# Nanobody design against a sucrose phosphatase-like protein

A tryptophan set between nearby prolines marks the site on our target, a sucrose phosphatase-like domain-containing protein from Oceanospirillales. All structures and outcomes here are model predictions, untested by experiment.

Target sequence: MPATPDDDQIRYLFTDVDDTLTTDGRLLPETLAALYQLEAAGIQVVPVTGGCAGWCDQMIRLWPVAAVIGENGAFYFDRDEAGRVEYHGWDSEQTRSERQQQLLALATQALQQVPQMQLAKDQPYRLADVALDYNQDVSGISAEQRDQVLALFHQAGAQARASSIHINAWLGDYSKQAMSERLLKQKFGLNDAAIQQQVAYVGDSANDEPMFAYLQHTFGVANIRPWLPDMTHHPRHILSANGGLGFNELAQKLYPHQH

Starting nanobody: QVQLVETGGGLVQPGGSLRLSCTASGFTFRDFAMNWVRQAPGKGLEWLSGIGKGDGKPYYVDSVKGRFTISRDNAKNTLYLQMNSLQPDDTAVYFCARRSGYLFGGNDFFAYWGQGTQVTVSS

The two are predicted to dock like this:
């Protein structure tokens, strides 16, 4: 991995979680060790995930990370000076709750149209969005039925996207990129030039494309390759290994080896 | 309504060549990236190659790079895979596949598939 003239000073690493930090659905011991090595080197790591708030709460409490962005940018968690976990969202708690109730009502309509779907089992741990399971714990749902449900959310003014197992839907104009930018400017105090010089991003799929477009120092783990034909904005570098092993490869390049 | 139909499979001796075709209908072909995926007997699905929308760039898994060539003819709504230097471990059902426009990251996901065409490499 070539360094740029000003990038020997990467101080922040934003990373996707599923199939970027994880390998085959698991966080490997060597990847957890790499997170500690990055922390010891003064590199602040921020996971950026579509995962539910319950997962994000575990991550901020147990992992050596500076913050966690969850539910596709609906919020981030960090710790205050006393070590207490803090929530940072876009809206008041009341507005967030009202929007989630609206989304749950739309999900009920979707389930009436496609009764084979169900709410994702992690829905009770979500703060802002809704997730419908069409291919994790259920089967037999066609691409046409999935697209029918996506259209229902879009017609109601929600954002909605499908993964290989879930449809996630949310209300609001936020995104992973928007919350990352807010966190970088508000929590870390970086201006636009410092962001481009000091922040790296690693991801694994088309979902990471807005971050690849936003930042100069961008990396894909090897399992990004099947996504490249569908992407307009590519990472500048593709790592040799899949998932968390690819993350480890990047981590070793970022922290200095001193003699 | 999206249809993908693969043709061109068959029996070939080691070192031989085959050209697969995939005829697409039910969508604006040039607006989507297209992919080839195979499944060897008793094994999982393996993504081999994809080509970007329009006159897009080709991509390959390392094991077929230099031997396989993906191409598309947007006027004929047809995707191709030229396979050279075939070996017995290339024996598989070969599928043409397209992603949905509503995907997040995670596991590879192809929403639309053809029925597949059998390629058998044997002496």

Numbering is sequential along each chain, with no antibody scheme. At the start, binder A33, W47, Y59 and R99 gather along the target's R225–D230 stretch, where R99 lies against that tryptophan, W227, and forms a salt bridge with D230. Other residues of the binder's CDR3 loop reach the target helix running through A143 and H154. Each trial alters the best design so far, called the template.

1. What does N107S do in CDR3? Prediction: it is tolerated, and the template stays. Asparagine only grazes target W227, and serine grazes target A162 and W227, so there appears to be little to lose or gain.

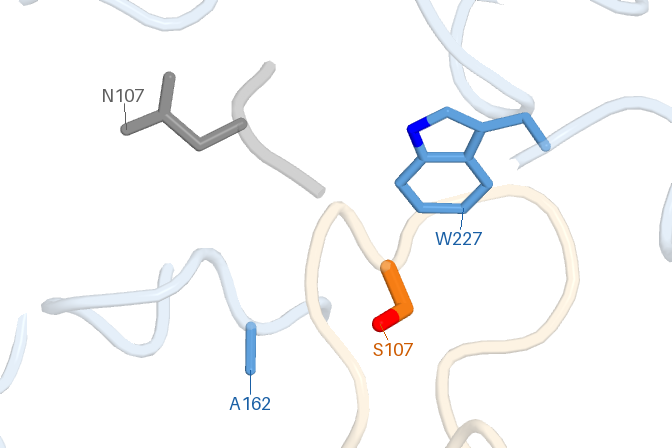
N107S near target A162 and W227, with the old binder laid onto the new pose, the old side chain gray, the new one orange and target residues blue. Dashes in these pictures mark polar contacts in a single prediction; the description keeps to bonds found in a majority of the models.

2. How does G50L in CDR2 fare? Prediction: it is severely damaging and is dropped. Glycine lies just within reach of target P229, whereas the leucine variant has no reliable pose. The position may lack room for a bulky side chain.

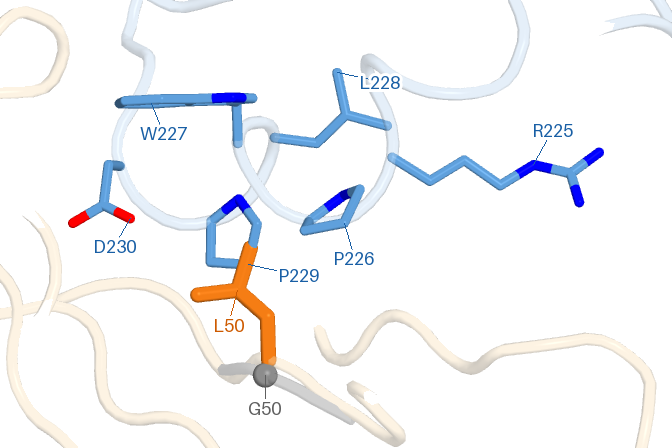
G50L laid onto the template's pose, beside target R225 through D230.

3. What follows from pairing L103G with F104S in CDR3? Prediction: the pair is tolerated, leaving the template in place. Binder position 103 goes from no stable contact to brushing target A160 and R161, while position 104 loses a faint touch on target R161. Neither large side chain seems to contribute much in this template.

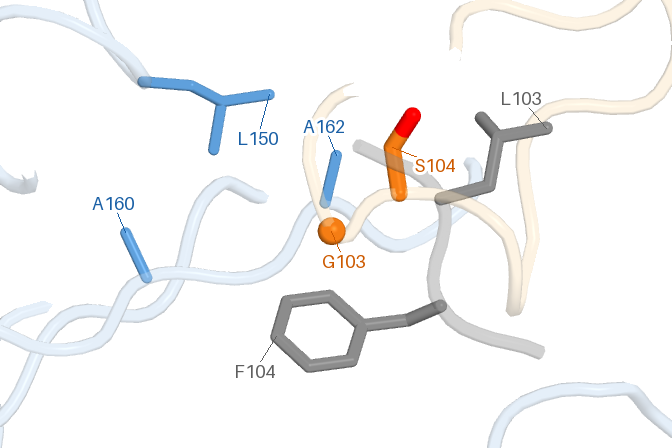
L103G and F104S near target L150, A160 and A162, with the old binder laid onto the new pose.

4. Does Y59E in CDR2 make a difference? Prediction: modelled affinity holds about level, and tyrosine stays. Glutamate still rests against target L228 and P229 but lacks the hydrogen bond to target H234. Binder F109 also loses its packing on target Y134 and R146, so these contacts appear dispensable here.

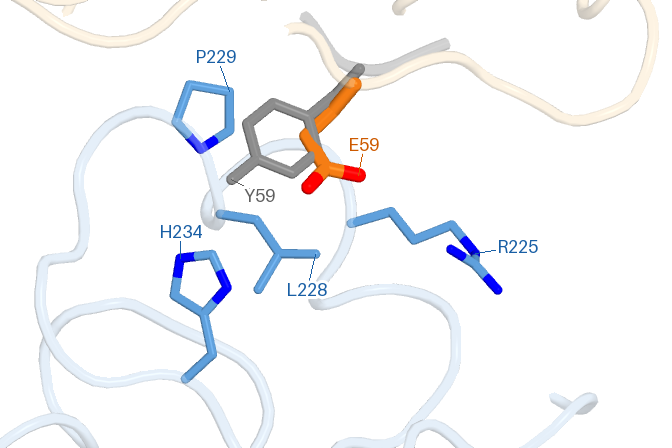
Y59E with target R225, L228, P229 and H234.

5. What happens with L103V and A111S together in CDR3? Prediction: the variant is a better predicted binder and becomes the template. Valine settles against target A162, where leucine had no lasting contact. Serine replaces alanine's glancing contacts with a hydrogen bond to target R146, a natural partner for a hydroxyl. Binder F104 now meets target A206 and makes backbone hydrogen bonds to target S205 and A206, although binder F109 leaves target Y134. The trial cannot divide the credit between the changes.

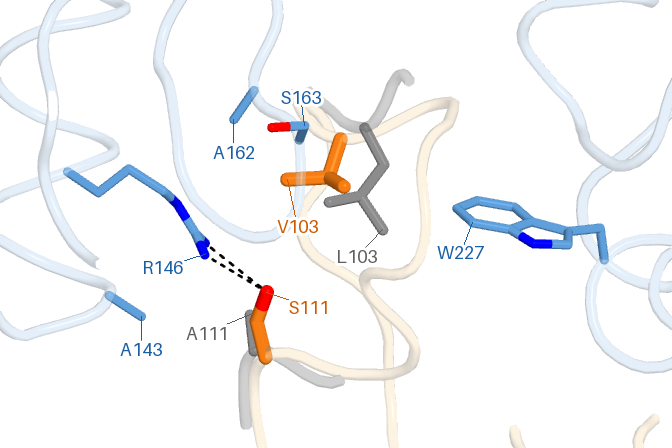
L103V and A111S with target A143, R146, A162, S163 and W227.

6. How does F109N in CDR3 compare? Prediction: it is advantageous and is carried forward. In the current template the phenylalanine has no persistent contact, while asparagine lightly touches target Y134, R146, S163 and S164. A smaller polar group may suit these polar neighbours. However, binder Y112 loses its contacts with target A143 and D147, so the contacts do not fully explain the gain.

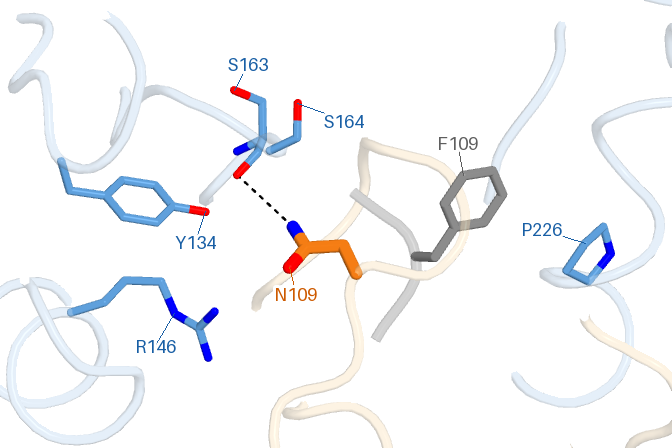
F109N with target Y134, R146, S163, S164 and P226.

7. What is the effect of N35D in CDR1? Prediction: computed affinity falls steeply, so asparagine stays. It skims target P226 and P229, while the aspartate variant cannot be placed with confidence. The two side chains have similar shapes, which suggests that the cost comes from adding a charge or losing a hydrogen-bond donor.

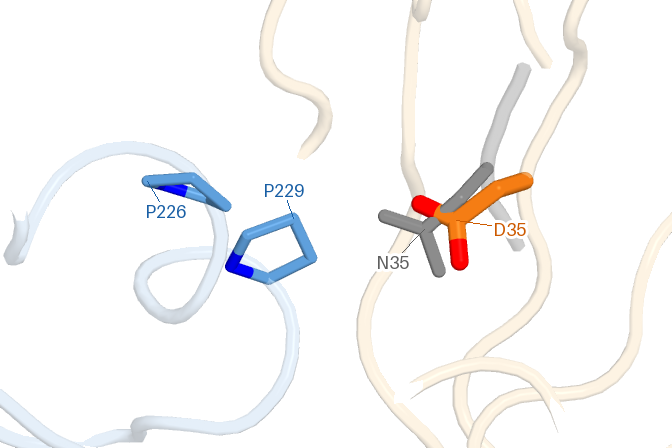
N35D with target P226 and P229.

8. Where does S111Y in CDR3 lead? Prediction: to a far poorer predicted binder, which is set aside. Tyrosine lies against target A143 but gives up serine's hydrogen bond to target R146. Both residues carry a hydroxyl, but the ring probably holds it too far out to make that bond.

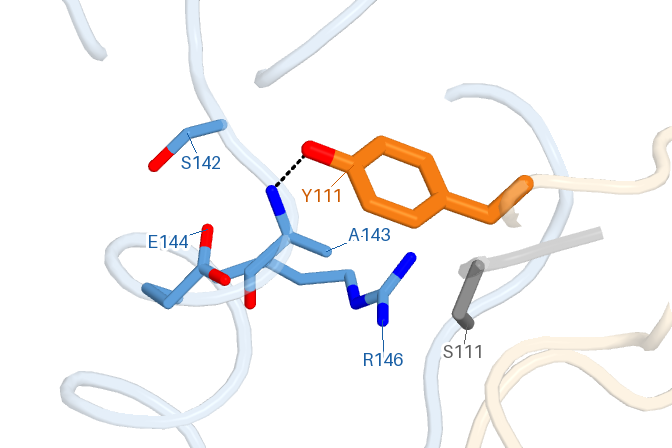
S111Y with target S142, A143, E144 and R146.

9. What about S100Y, also in CDR3? Prediction: it is damaging, and serine is retained. In this template serine only brushes target D147, whereas tyrosine presses against it. More contact need not help: the ring may crowd the loop or screen the carboxylate from water.

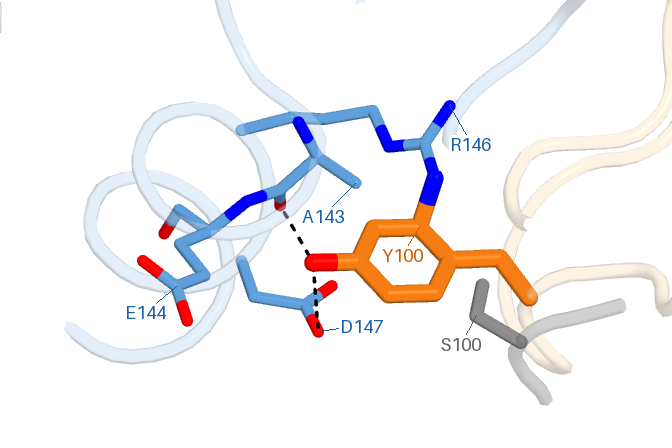
S100Y with target A143, E144, R146 and D147.

10. What comes of G101P in CDR3? Prediction: modelled affinity rises, giving a new template. Neither residue holds a contact with the target, but others in the loop gain some. Binder S100 regains its starting hydrogen bond to target R146, binder G105 pairs backbone to backbone with target S164, and binder N109 rests on that same serine. Proline restricts the backbone and may favor a loop shape that fits the site.

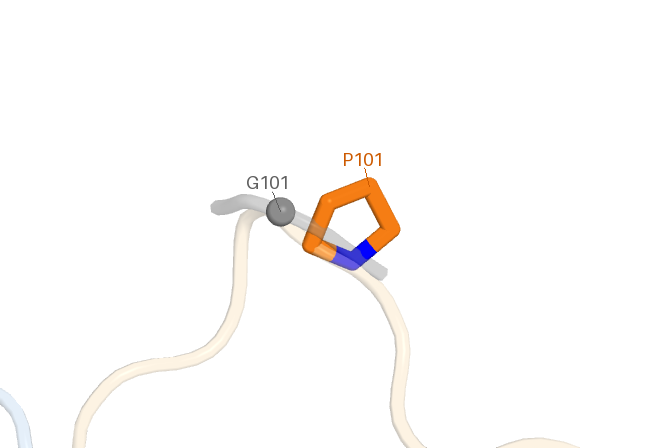
G101P, with no target residue close enough to be drawn.

11. How does N107S behave in the present template? Prediction: it is tolerated but not adopted. Asparagine grazes target D19, and serine grazes target D19 and S164. As in trial 1, the position seems peripheral.

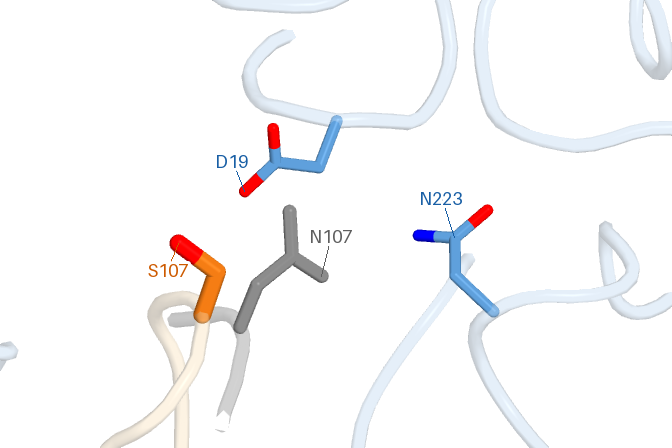
N107S with target D19 and N223.

12. What do S100E and Y102L do together in CDR3? Prediction: they are strongly damaging, and neither is kept. Glutamate turns the hydrogen bond with target R146 into a salt bridge but brings its negative charge close to target D147. Leucine keeps tyrosine's packing on target L150 while losing target D147, H154 and the backbone bond to A162. Binder V103 also leaves target A162, and binder F104 loses its backbone bonds to target S205 and A206. Charge repulsion, loss of the ring or both could be responsible.

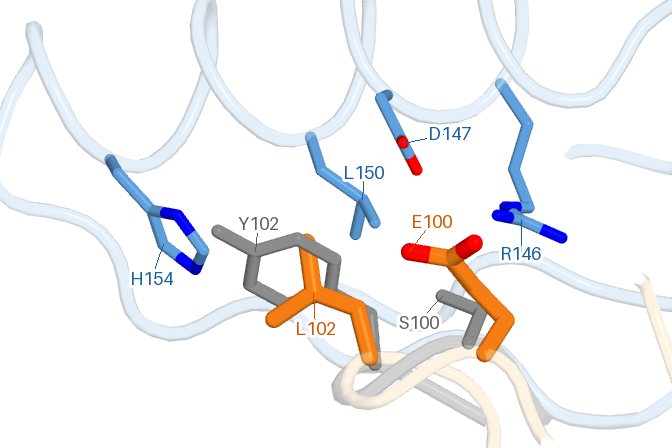
S100E and Y102L with target R146, D147, L150 and H154.

13. How does the present template respond to G50L? Prediction: computed affinity falls sharply, and glycine stays. Its light touch on target P229 again gives way to an uncertain pose, suggesting that the CDR3 changes have not eased the constraint here.

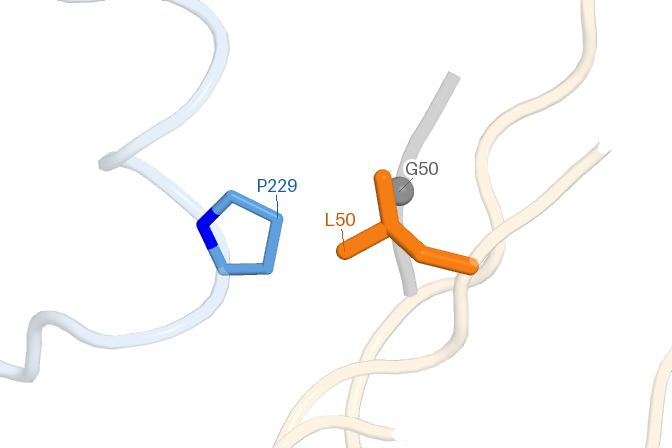
G50L with target P229.

14. What does F104S do by itself? Prediction: it is tolerated, and the template is unchanged. Serine loses phenylalanine's packing on target R161 but still lies against target A206 and N207. It also preserves the backbone hydrogen bonds to target A162, S205, A206 and N207, so the main chain appears to matter more than the ring.

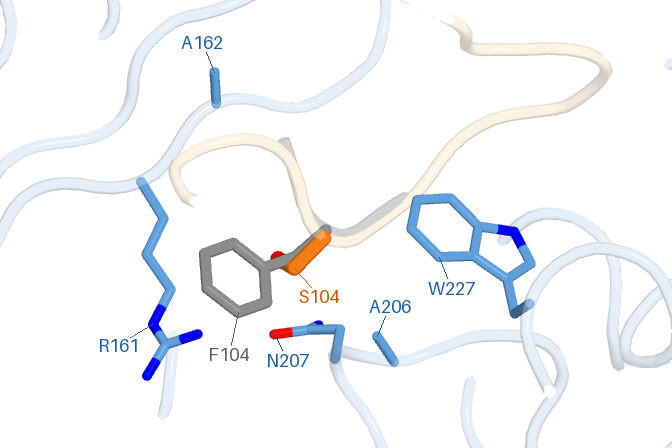
F104S with target R161, A162, A206, N207 and W227.

15. How does G50W in CDR2 turn out? Prediction: the variant is a much poorer predicted binder and is discarded. Glycine just reaches target P229, and with tryptophan no dependable pose emerges. As with leucine, a shortage of space is the likely reason.

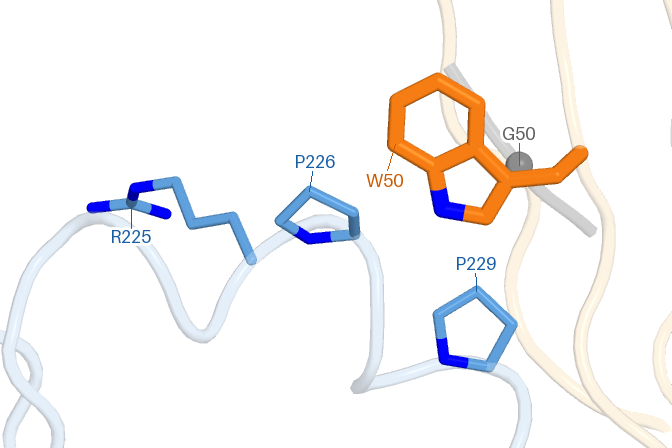
G50W with target R225, P226 and P229.

The best design is the template from trial 10, carrying G101P, L103V, F109N and A111S. It is a far better predicted binder than the start, and its interface is modelled with confidence.

Final sequence: QVQLVETGGGLVQPGGSLRLSCTASGFTFRDFAMNWVRQAPGKGLEWLSGIGKGDGKPYYVDSVKGRFTISRDNAKNTLYLQMNSLQPDDTAVYFCARRSPYVFGGNDNFSYWGQGTQVTVSS

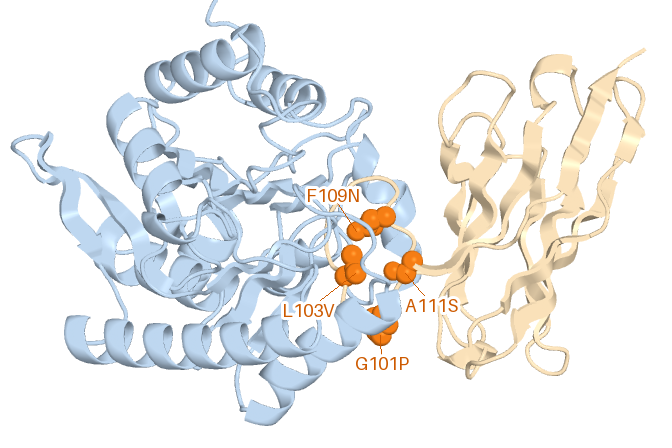
The final complex, with the target pale blue, the binder pale orange and the side chains that differ from the start as orange spheres.

The predictions favor a binder that covers the target's R225–D230 stretch with small A33, aromatic W47 and positively charged R99, although no trial varies these. Binder position 59 packs there as either tyrosine or glutamate. In CDR3, the favored arrangement has serines at 100 and 111 bonding to target R146, aromatic Y102 along target D147, L150 and H154, and compact V103 on target A162. Proline at binder 101 and asparagine at 109 complete a loop whose backbone at 104 and 105 bonds directly to the target. Binder positions 104 and 107 both accept serine.

The predictions argue against bulky side chains at binder position 50, aspartate at 35, and tyrosine at 100 or 111. They also disfavor combining an acid at binder 100, close to target D147, with the loss of the ring at binder 102.